# Designing a nanobody against Syd

The target is protein Syd from Colwelliaceae: MNTSQQSLSNSIEQLLQQFIDTVQATKGALPEVEQDSEWISPCEQGQINAEGIIAWQPVAVDDELGFENVEKAIGYTIHNDIKTFFTSFYSDVIPAKCEHGELELLFTWNKDDFERLQQNIIGHLLMKQRLKQEPTLFFAVTDEDDINLVIKNDSGEVWVEPVGCEPKTLIAASLQEFIGTLSINYSD

The starting nanobody, numbered sequentially along its chain, is: QVQLQESGGGLVQAGGSLRLSCAASGSTFFIFEMGWYRQAPGKEREFVAAIRFNRRKKYADSVKGRFTISRDNAKNTVYLQMNSLKPEDTAVYYCAVRLLPMDNTYYWGQGTQVTVSS

A model of the two together, with the target as the first chain:
């Protein structure tokens, strides 16, 4: 992990800690999800309750995760910032906000979810190729169903991208810079 | 390419409950969003509920508090628990899936009839 990857991973870790601190301050407990016994995550904490709910928190990835299979499928390399974003931590989605609006960061829940993410990235990049559009890499959805946040593969710049379109609006020079501007948008 | 199998429809008295299921198979891509739409005789198809892979849910106003959507990511299956059913809920219920976050294409099931008698 080089210095840029360490800095991005540290920024992600700080945001995830802010999420946990916010949830603790708001409800006095860890965040909770409905447990799926066939979709278990290292994030799960404690015991499932009578209503099928379990507490969770983000955890550092302790698996060997990579994107070599994605890069083989598409025939080019993807930006290291996306690799760092999706391989540093397991988590449920993280609700956040910036000056442009509300968003959800699309972390992966477990190793199987990471493999499904890889399929989604391949599908997205093949669609961009068919549309003769530049490759972009999604990492967040917004409060508008047809609008996503992406990085441009060549530059690592963060952009707003309407579904099916080229990226339209530059919002940050890098993923690390963008994550540094976020605040947690938690309500239970 | 994607095959959707609905089940759980039927005839029920007003105030009763039904649980619909829809299993998706044959997809090479992870299913981003799964949901339910319905079409009553003589009316246009309308949104009922949807759930994303991360369990974020949306409901039509007419069903909030009565219907609960859930999904099993490992089985690629979506469920609709319908409680306090009314005759106005009578319709063919269609499973719908959206495979990718960057695609507006929906895949549809063949539908299952729900009939609520008064």
């Amino acid at each position: 992990m080089n210095t840029s990857q360490q800095s991005l991973s540290n920024s992600i870790e700080q945001l995830l800690q802010q999420f946990i601190d916010t949830v603790q301050a708001t409800k006095g407990a860890l965040p909770e999800v409905e447990q799926d016994s066939e979709w278990i995550s290292p994030c799960e904490q404690g015991q499932i309750n009578a209503e099928g709910i379990i507490a969770w928190q983000p955890v550092a990835v302790d698996d060997e995760l990579g994107f070599e299979n994605v890069e083989k499928a598409i025939g080019y390399t993807i930006h290291n910032d996306i690799k760092t974003f999706f391989t540093s931590f397991y988590s449920d989605v993280i609700p956040a906000k910036c000056e442009h609006g509300e968003l959800e960061l699309l972390f992966t829940w477990n190793k199987d979810d990471f493999e499904r993410l890889q399929q989604n990235i391949i599908g997205h990049l093949l669609m961009k190729q068919r549309l003769k559009q530049e490759p972009t890499l999604f990492f967040a959805v917004t409060d508008e169903d047809d609008i996503n946040l992406v990085i441009k593969n060549d530059s690592g710049e963060v952009w707003v991208e309407p579904v099916g379109c080229e990226p339209k609006t530059l919002i940050a020079a890098s993923l690390q810079e963008f994550i540094g501007t976020l605040s947690i948008n938690y309500s239970d | 390419q994607v095959q959707l199998q609905e089940s759980g429809g039927g005839l029920v008295q007003a105030g009763g409950s039904l649980r619909l299921s829809c299993a998706a198979s044959g997809s090479t891509f992870f299913i981003f969003e799964m949901g339910w739409y319905r079409q009553a005789p003589g009316k246009e198809r309308e949104f009922v509920a949807a759930i994303r892979f991360n369990r974020r849910k949306k409901y039509a106003d007419s069903v909030k508090g009565r219907f609960t959507i859930s999904r099993d990511n490992a089985k690629n299956t979506v469920y609709l628990q319908m409680n306090s059913l009314k005759p106005e809920d009578t319709a063919v219920y269609y499973c719908a899936v959206r495979l990718l976050p960057m695609d507006n294409t929906y895949y549809w099931g063949q539908g299952t009839q729900v009939t609520v008698s008064s």

Every structure and effect described here is a model's prediction, unverified by experiment.

## F29T and F53M

How does predicted affinity change with F29T in CDR1 and F53M in CDR2? It falls. Two aromatic rings are removed, but neither the starting design nor this mutant settles into a reliable pose, so contacts cannot tell us why.

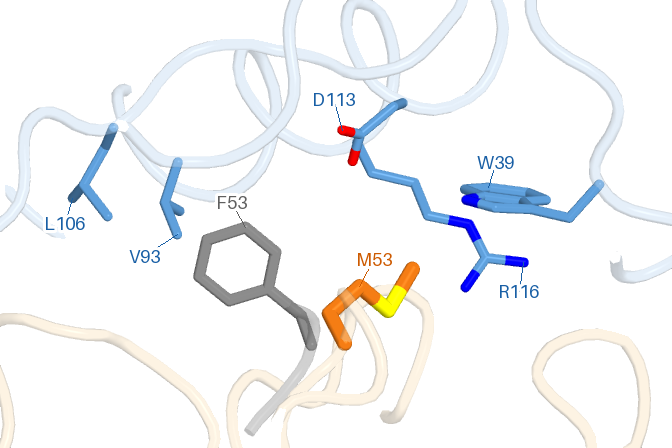
F53M near the target's Trp39, Val93 and Leu106, with the old side chain gray, the new one orange and target residues blue. Only one of the repeated predictions is pictured each time, with dashes for its possible hydrogen bonds; only those that persist from model to model count as bonds in the text.

## D103S

What's the predicted verdict on D103S in CDR3? Unfavorable: weaker binding. The loop loses a negative charge, but its placement on the target remains uncertain. The starting design stays.

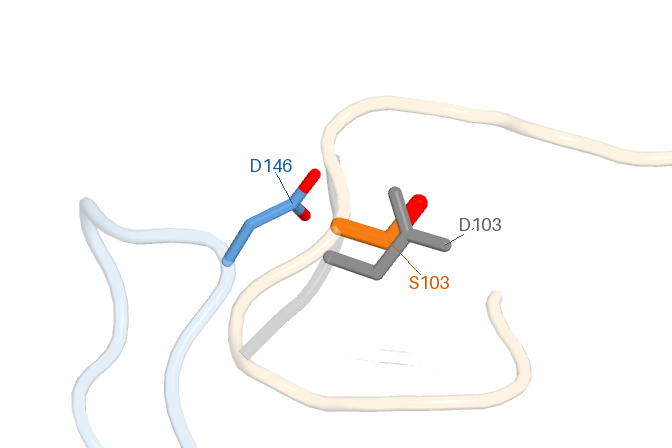
D103S near the target's Asp146, with the old binder overlaid on the new pose.

## F29L and P101G

Do F29L and P101G leave predicted binding intact? Yes, and they improve it greatly. A credible pose appears, with the binder's Leu29 against the target's Gln119, and its Gly101 grazing His124, Phe138, Asn148 and Val163. Replacing rigid proline with glycine may let CDR3 fit the surface, though neither substitution is tested alone. This becomes the best design so far.

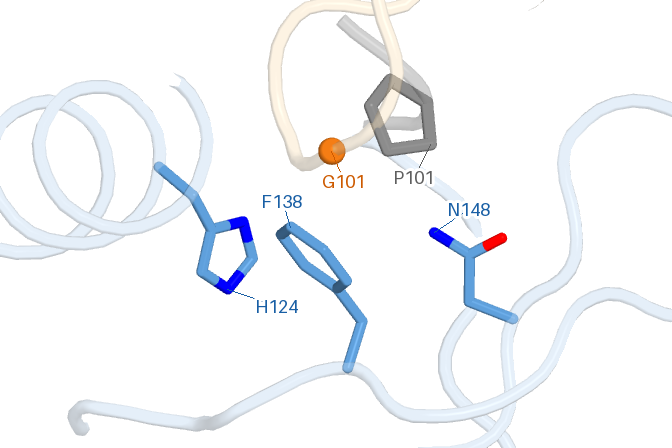
P101G beside the target's His124, Phe138 and Asn148.

## R56K

What happens to predicted affinity with R56K in CDR2? It holds steady. Arginine forms a salt bridge with the target's Glu104, which lysine hardly reaches. That bridge seems dispensable, perhaps because the binder's Arg52 also pairs with Glu104. The substitution is not kept.

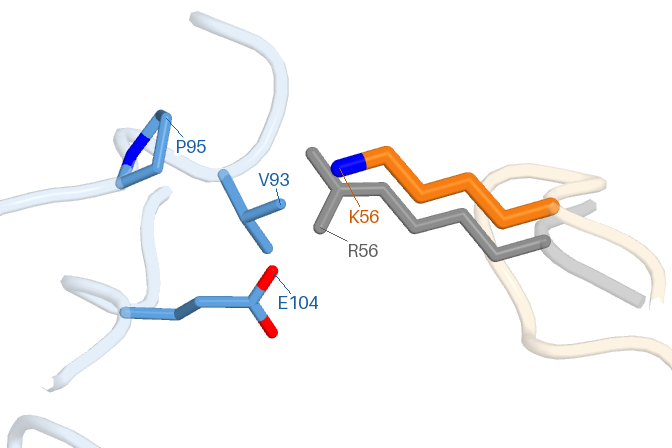
R56K with the target's Val93, Pro95 and Glu104.

## S27D and L29Y

How does the model judge S27D with L29Y in CDR1? Indifferent: no real change in predicted binding. Asp27 forms a salt bridge with the target's Arg130, where serine had no stable contact. Tyr29 trades leucine's packing on Gln119 for packing on Gly123 and a backbone hydrogen bond to Asn120.

The pose shifts, adding contacts with the target's Asp92, Val141 and Asp145, but the binder's Phe30 loses Leu117 and Asn120, and its Arg55 stops packing on Glu34. Gains and losses appear to cancel, and neither substitution is kept.

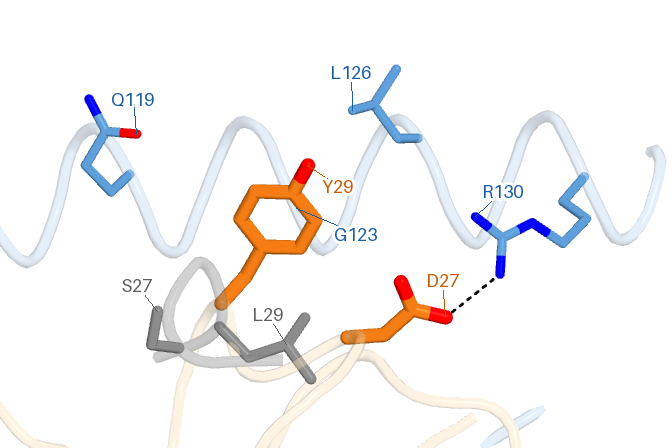
S27D and L29Y near the target's Gln119, Gly123 and Arg130, with the old binder overlaid on the new pose.

## F32N and L99I

Does predicted binding survive F32N in CDR1 and L99I in CDR3? It is impaired, so both are dropped. Phe32 rests on the target's Val141, whereas the smaller, polar asparagine finds no lasting partner. Either residue at 99 only brushes the target's Asn120, and the binder's Arg55 loses its packing on Glu34. The missing ring is a plausible, unisolated cause.

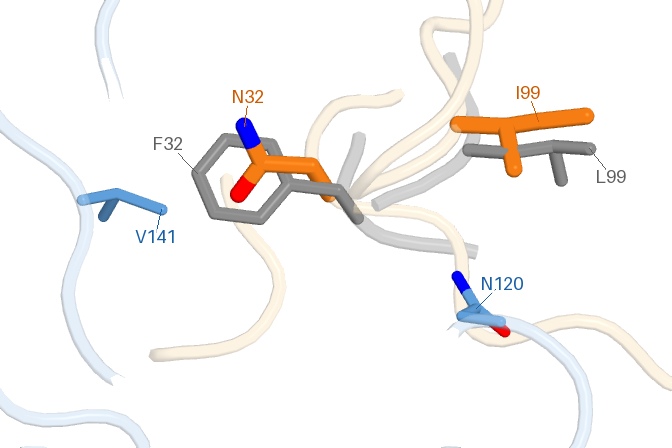
F32N and L99I with the target's Asn120 and Val141.

## G101Q and M102V

Where does predicted affinity go with G101Q and M102V in CDR3? It falls sharply, and the pose becomes unreliable. Beforehand, Gly101 lies near the target's His124 and Phe138, and Met102 packs on His124. Glutamine may crowd that space, or valine may lack methionine's reach. The original pair stays.

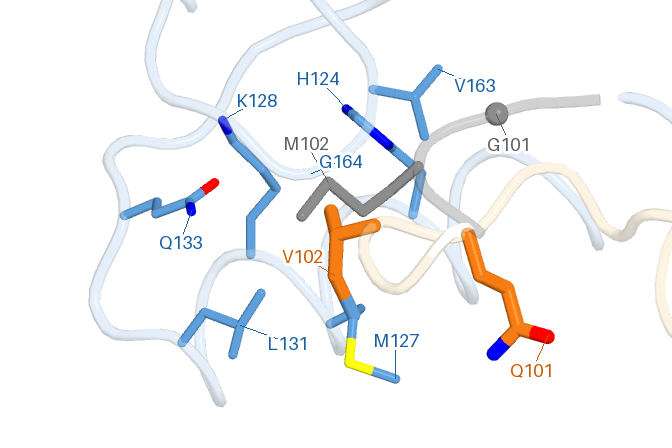
G101Q and M102V near the target's His124, Met127 and Val163.

## F30I and R52P

What's the computed verdict on F30I in CDR1 with R52P in CDR2? Strongly unfavorable: much weaker binding, with no dependable pose. Phe30 had packed against the target's helical Asp113, Arg116, Leu117 and Asn120, while Arg52 paired with Glu104. Isoleucine offers less surface, and proline removes the charge and constrains the backbone. Either could be responsible, and both are discarded.

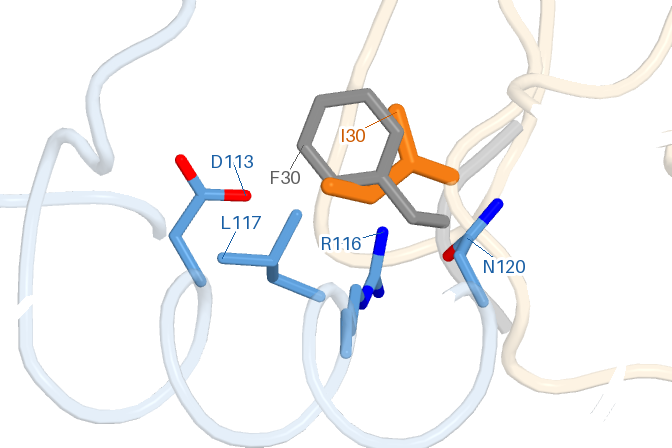
F30I beside the target's Asp113, Arg116, Leu117 and Asn120.

## T28I

Does T28I in CDR1 preserve predicted binding? No, it weakens it, and threonine stays. Threonine skims the target's Arg116 and Gln119, while isoleucine packs on Asn120. A hydrophobic group may suit these polar neighbors poorly, but the contacts do not clearly explain the loss.

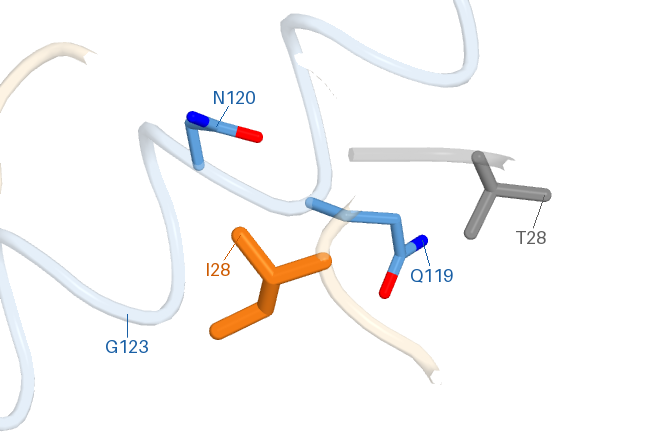
T28I near the target's Gln119, Asn120 and Gly123, with the old binder overlaid on the new pose.

## L29H and R55S

How does predicted affinity respond to L29H in CDR1 and R55S in CDR2? It drops steeply, and no trustworthy pose remains. Leu29 had packed on the target's Gln119, and Arg55 had lain against Glu34 and formed a salt bridge with Asp36. Short, neutral serine cannot supply that bridge, although histidine may share the blame. Neither is kept.

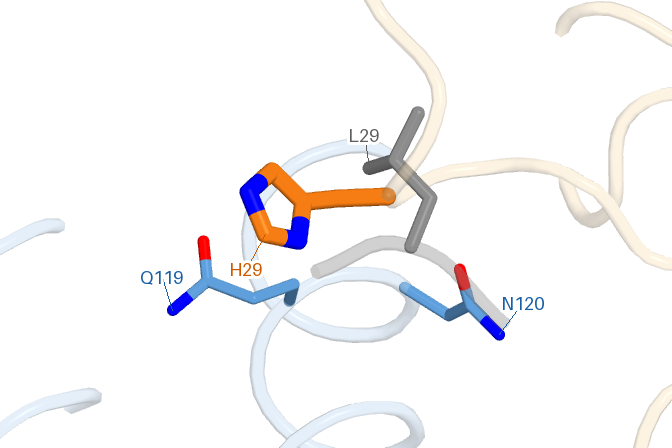
L29H beside the target's Gln119 and Asn120.

## L29S and R55H

What does the model make of L29S with R55H? Strongly unfavorable: predicted binding is much weaker, so both are dropped. Ser29 packs on the target's Asn120 instead of Gln119. His55 only grazes Glu34 and makes no bridge to Asp36, and the binder's Leu100 loses its backbone hydrogen bond to Asn120. This acidic patch seems to favor a long, positive side chain, but both mutants at 55 also change 29.

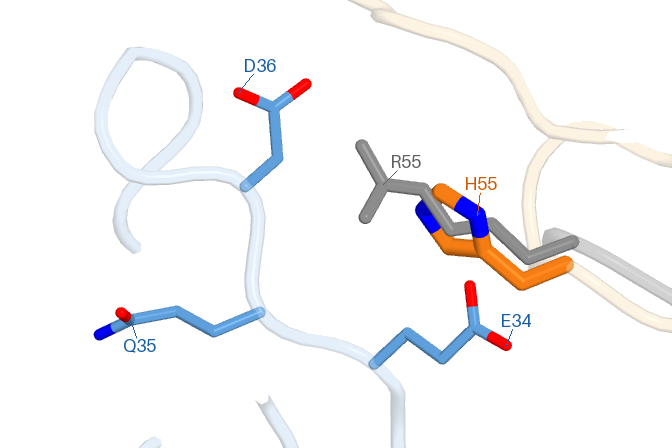
R55H beside the target's Glu34, Gln35 and Asp36.

## N54L

Does N54L in CDR2 leave predicted binding intact? Yes, essentially untouched. Asparagine lightly touches the target's Asp92, Val93 and Glu104, while leucine packs on Asp92 and Trp109. The binder's Arg55 swaps packing on Glu34 for Val33, and its Phe32 loses Val141, possibly offsetting the gain. Asparagine stays.

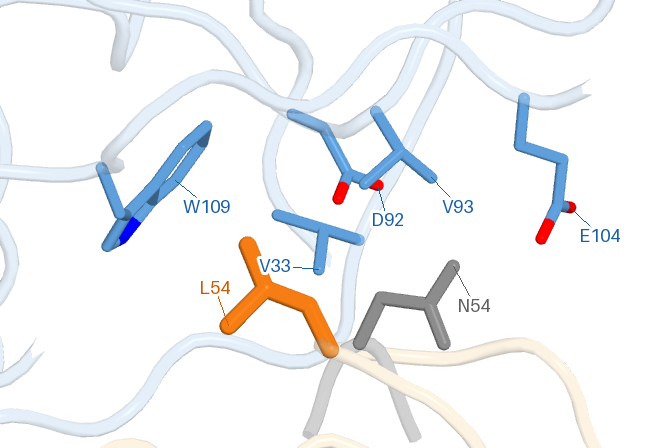
N54L with the target's Asp92, Val93 and Trp109.

## D103S in the presence of Leu29 and Gly101

How does predicted affinity change with D103S now? It rises, and this mutant becomes the best design so far. Aspartate just reaches the target's Met127, and serine just reaches Val163. Shedding a charge near these nonpolar residues may help in this pose, though such faint contacts explain little. The same substitution hurt the starting design, so its value depends on the surrounding sequence.

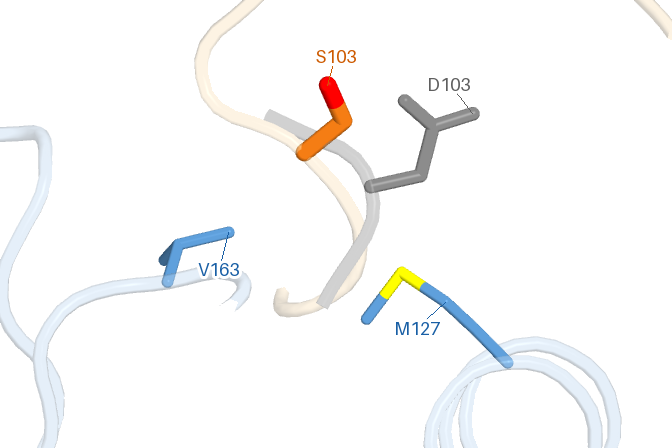
D103S with the target's Met127 and Val163.

## K57R and L100I

What's the predicted verdict on K57R in CDR2 with L100I in CDR3? Favorable: stronger binding, and both carry forward. Arg57 keeps lysine's salt bridge to the target's Glu34. Ile100 retains the backbone hydrogen bond to Asn120 and the packing on Phe138, while exchanging Leu106 for Val141.

The binder's Phe32 now covers the target's Leu106, its Gly101 gains a backbone hydrogen bond to His124, and its Thr105 packs on Asp145. The loops seem better seated, but neither substitution can take the credit alone.

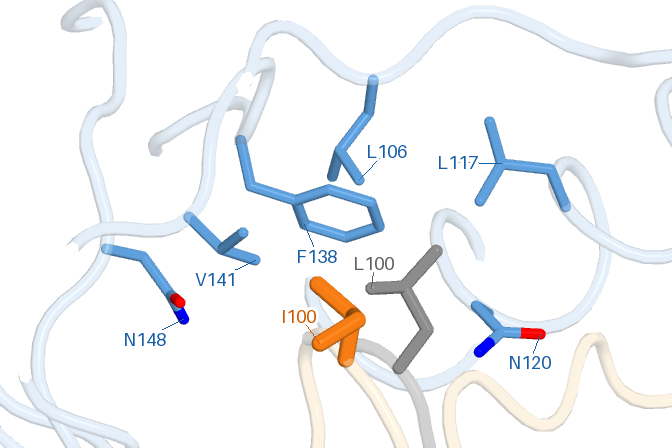
L100I among the target's Leu106, Asn120, Phe138 and Val141.

## L29E and Y106R

Does predicted binding withstand L29E in CDR1 and Y106R in CDR3? No, it suffers badly, and both are dropped. Leu29 packs on the target's Gln119 and Asn120, whereas glutamate only skims Arg116 and Gln119. The binder's Arg106 replaces tyrosine's hydrogen bond and packing on Asp145 with a salt bridge.

The pose shifts, adding a bridge to the target's Asp92 and packing on Met127, but the binder's Phe30 loses Asp113, Leu117 and Asn120. New charge pairs apparently cannot make up for the lost packing.

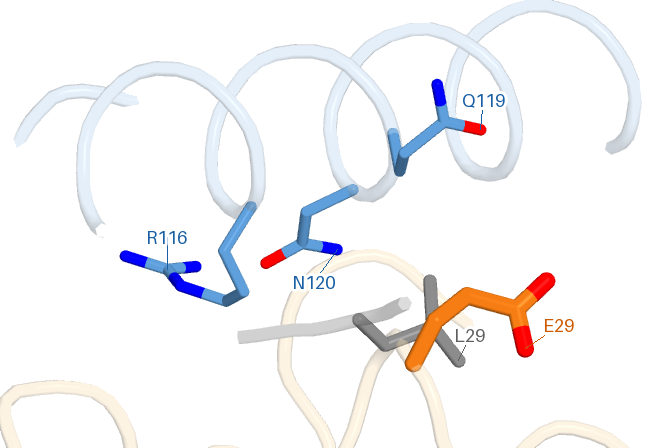
L29E beside the target's Arg116, Gln119 and Asn120.

## F30M

What does F30M in CDR1 do to predicted affinity? It lowers it, so phenylalanine stays. Methionine keeps the packing on the target's Arg116 and Leu117 and the backbone hydrogen bond to Asn120, but loses Asp113. A broad, rigid ring probably covers this helical surface better than a flexible chain.

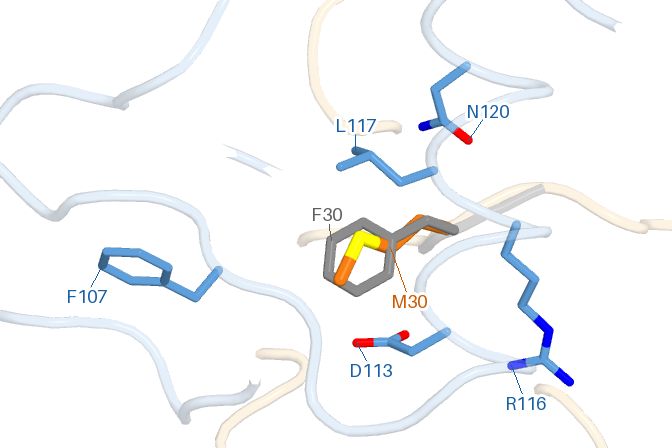
F30M with the target's Asp113, Arg116, Leu117 and Asn120.

## What Syd wants from a binder

The best design overall carries F29L, K57R, L100I, P101G and D103S, and is predicted to bind far better than the start, with a confident interface: QVQLQESGGGLVQAGGSLRLSCAASGSTLFIFEMGWYRQAPGKEREFVAAIRFNRRRKYADSVKGRFTISRDNAKNTVYLQMNSLKPEDTAVYYCAVRLIGMSNTYYWGQGTQVTVSS

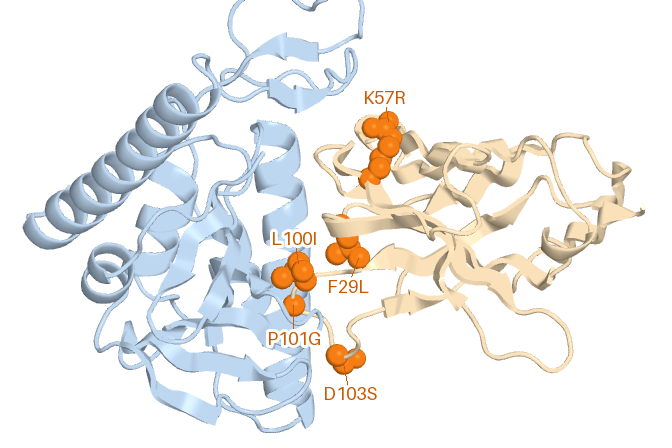
The final complex, with the target pale blue, the binder pale orange and side chains that differ from the start as orange spheres.

In CDR1, the predictions favor phenylalanine at 30 against the target's Asp113, Arg116 and Leu117, with leucine at 29 beside it. They also favor phenylalanine at 32 and isoleucine at 100 over the target's hydrophobic Leu106, Phe138 and Val141.

In CDR2, they favor arginines at 52, 55 and 57, facing the target's Glu104, Asp36 and Glu34, while 54 and 56 tolerate the changes tried. In CDR3, they favor glycine at 101, methionine at 102 and, in this pose, serine at 103, with Arg98 and Tyr106 holding the target's Asp145. Framework residues Asn73, Ala74 and Asn76 add untested contacts around the target's Trp39 and Arg116.

The predictions argue against removing the CDR1 rings, stripping charge from 52 or 55, placing isoleucine at 28, enlarging 101, or gaining salt bridges at the cost of Phe30's packing. Many of these preferences come from paired substitutions, so the single-substitution evidence at 28, 30 and 103 is the most direct.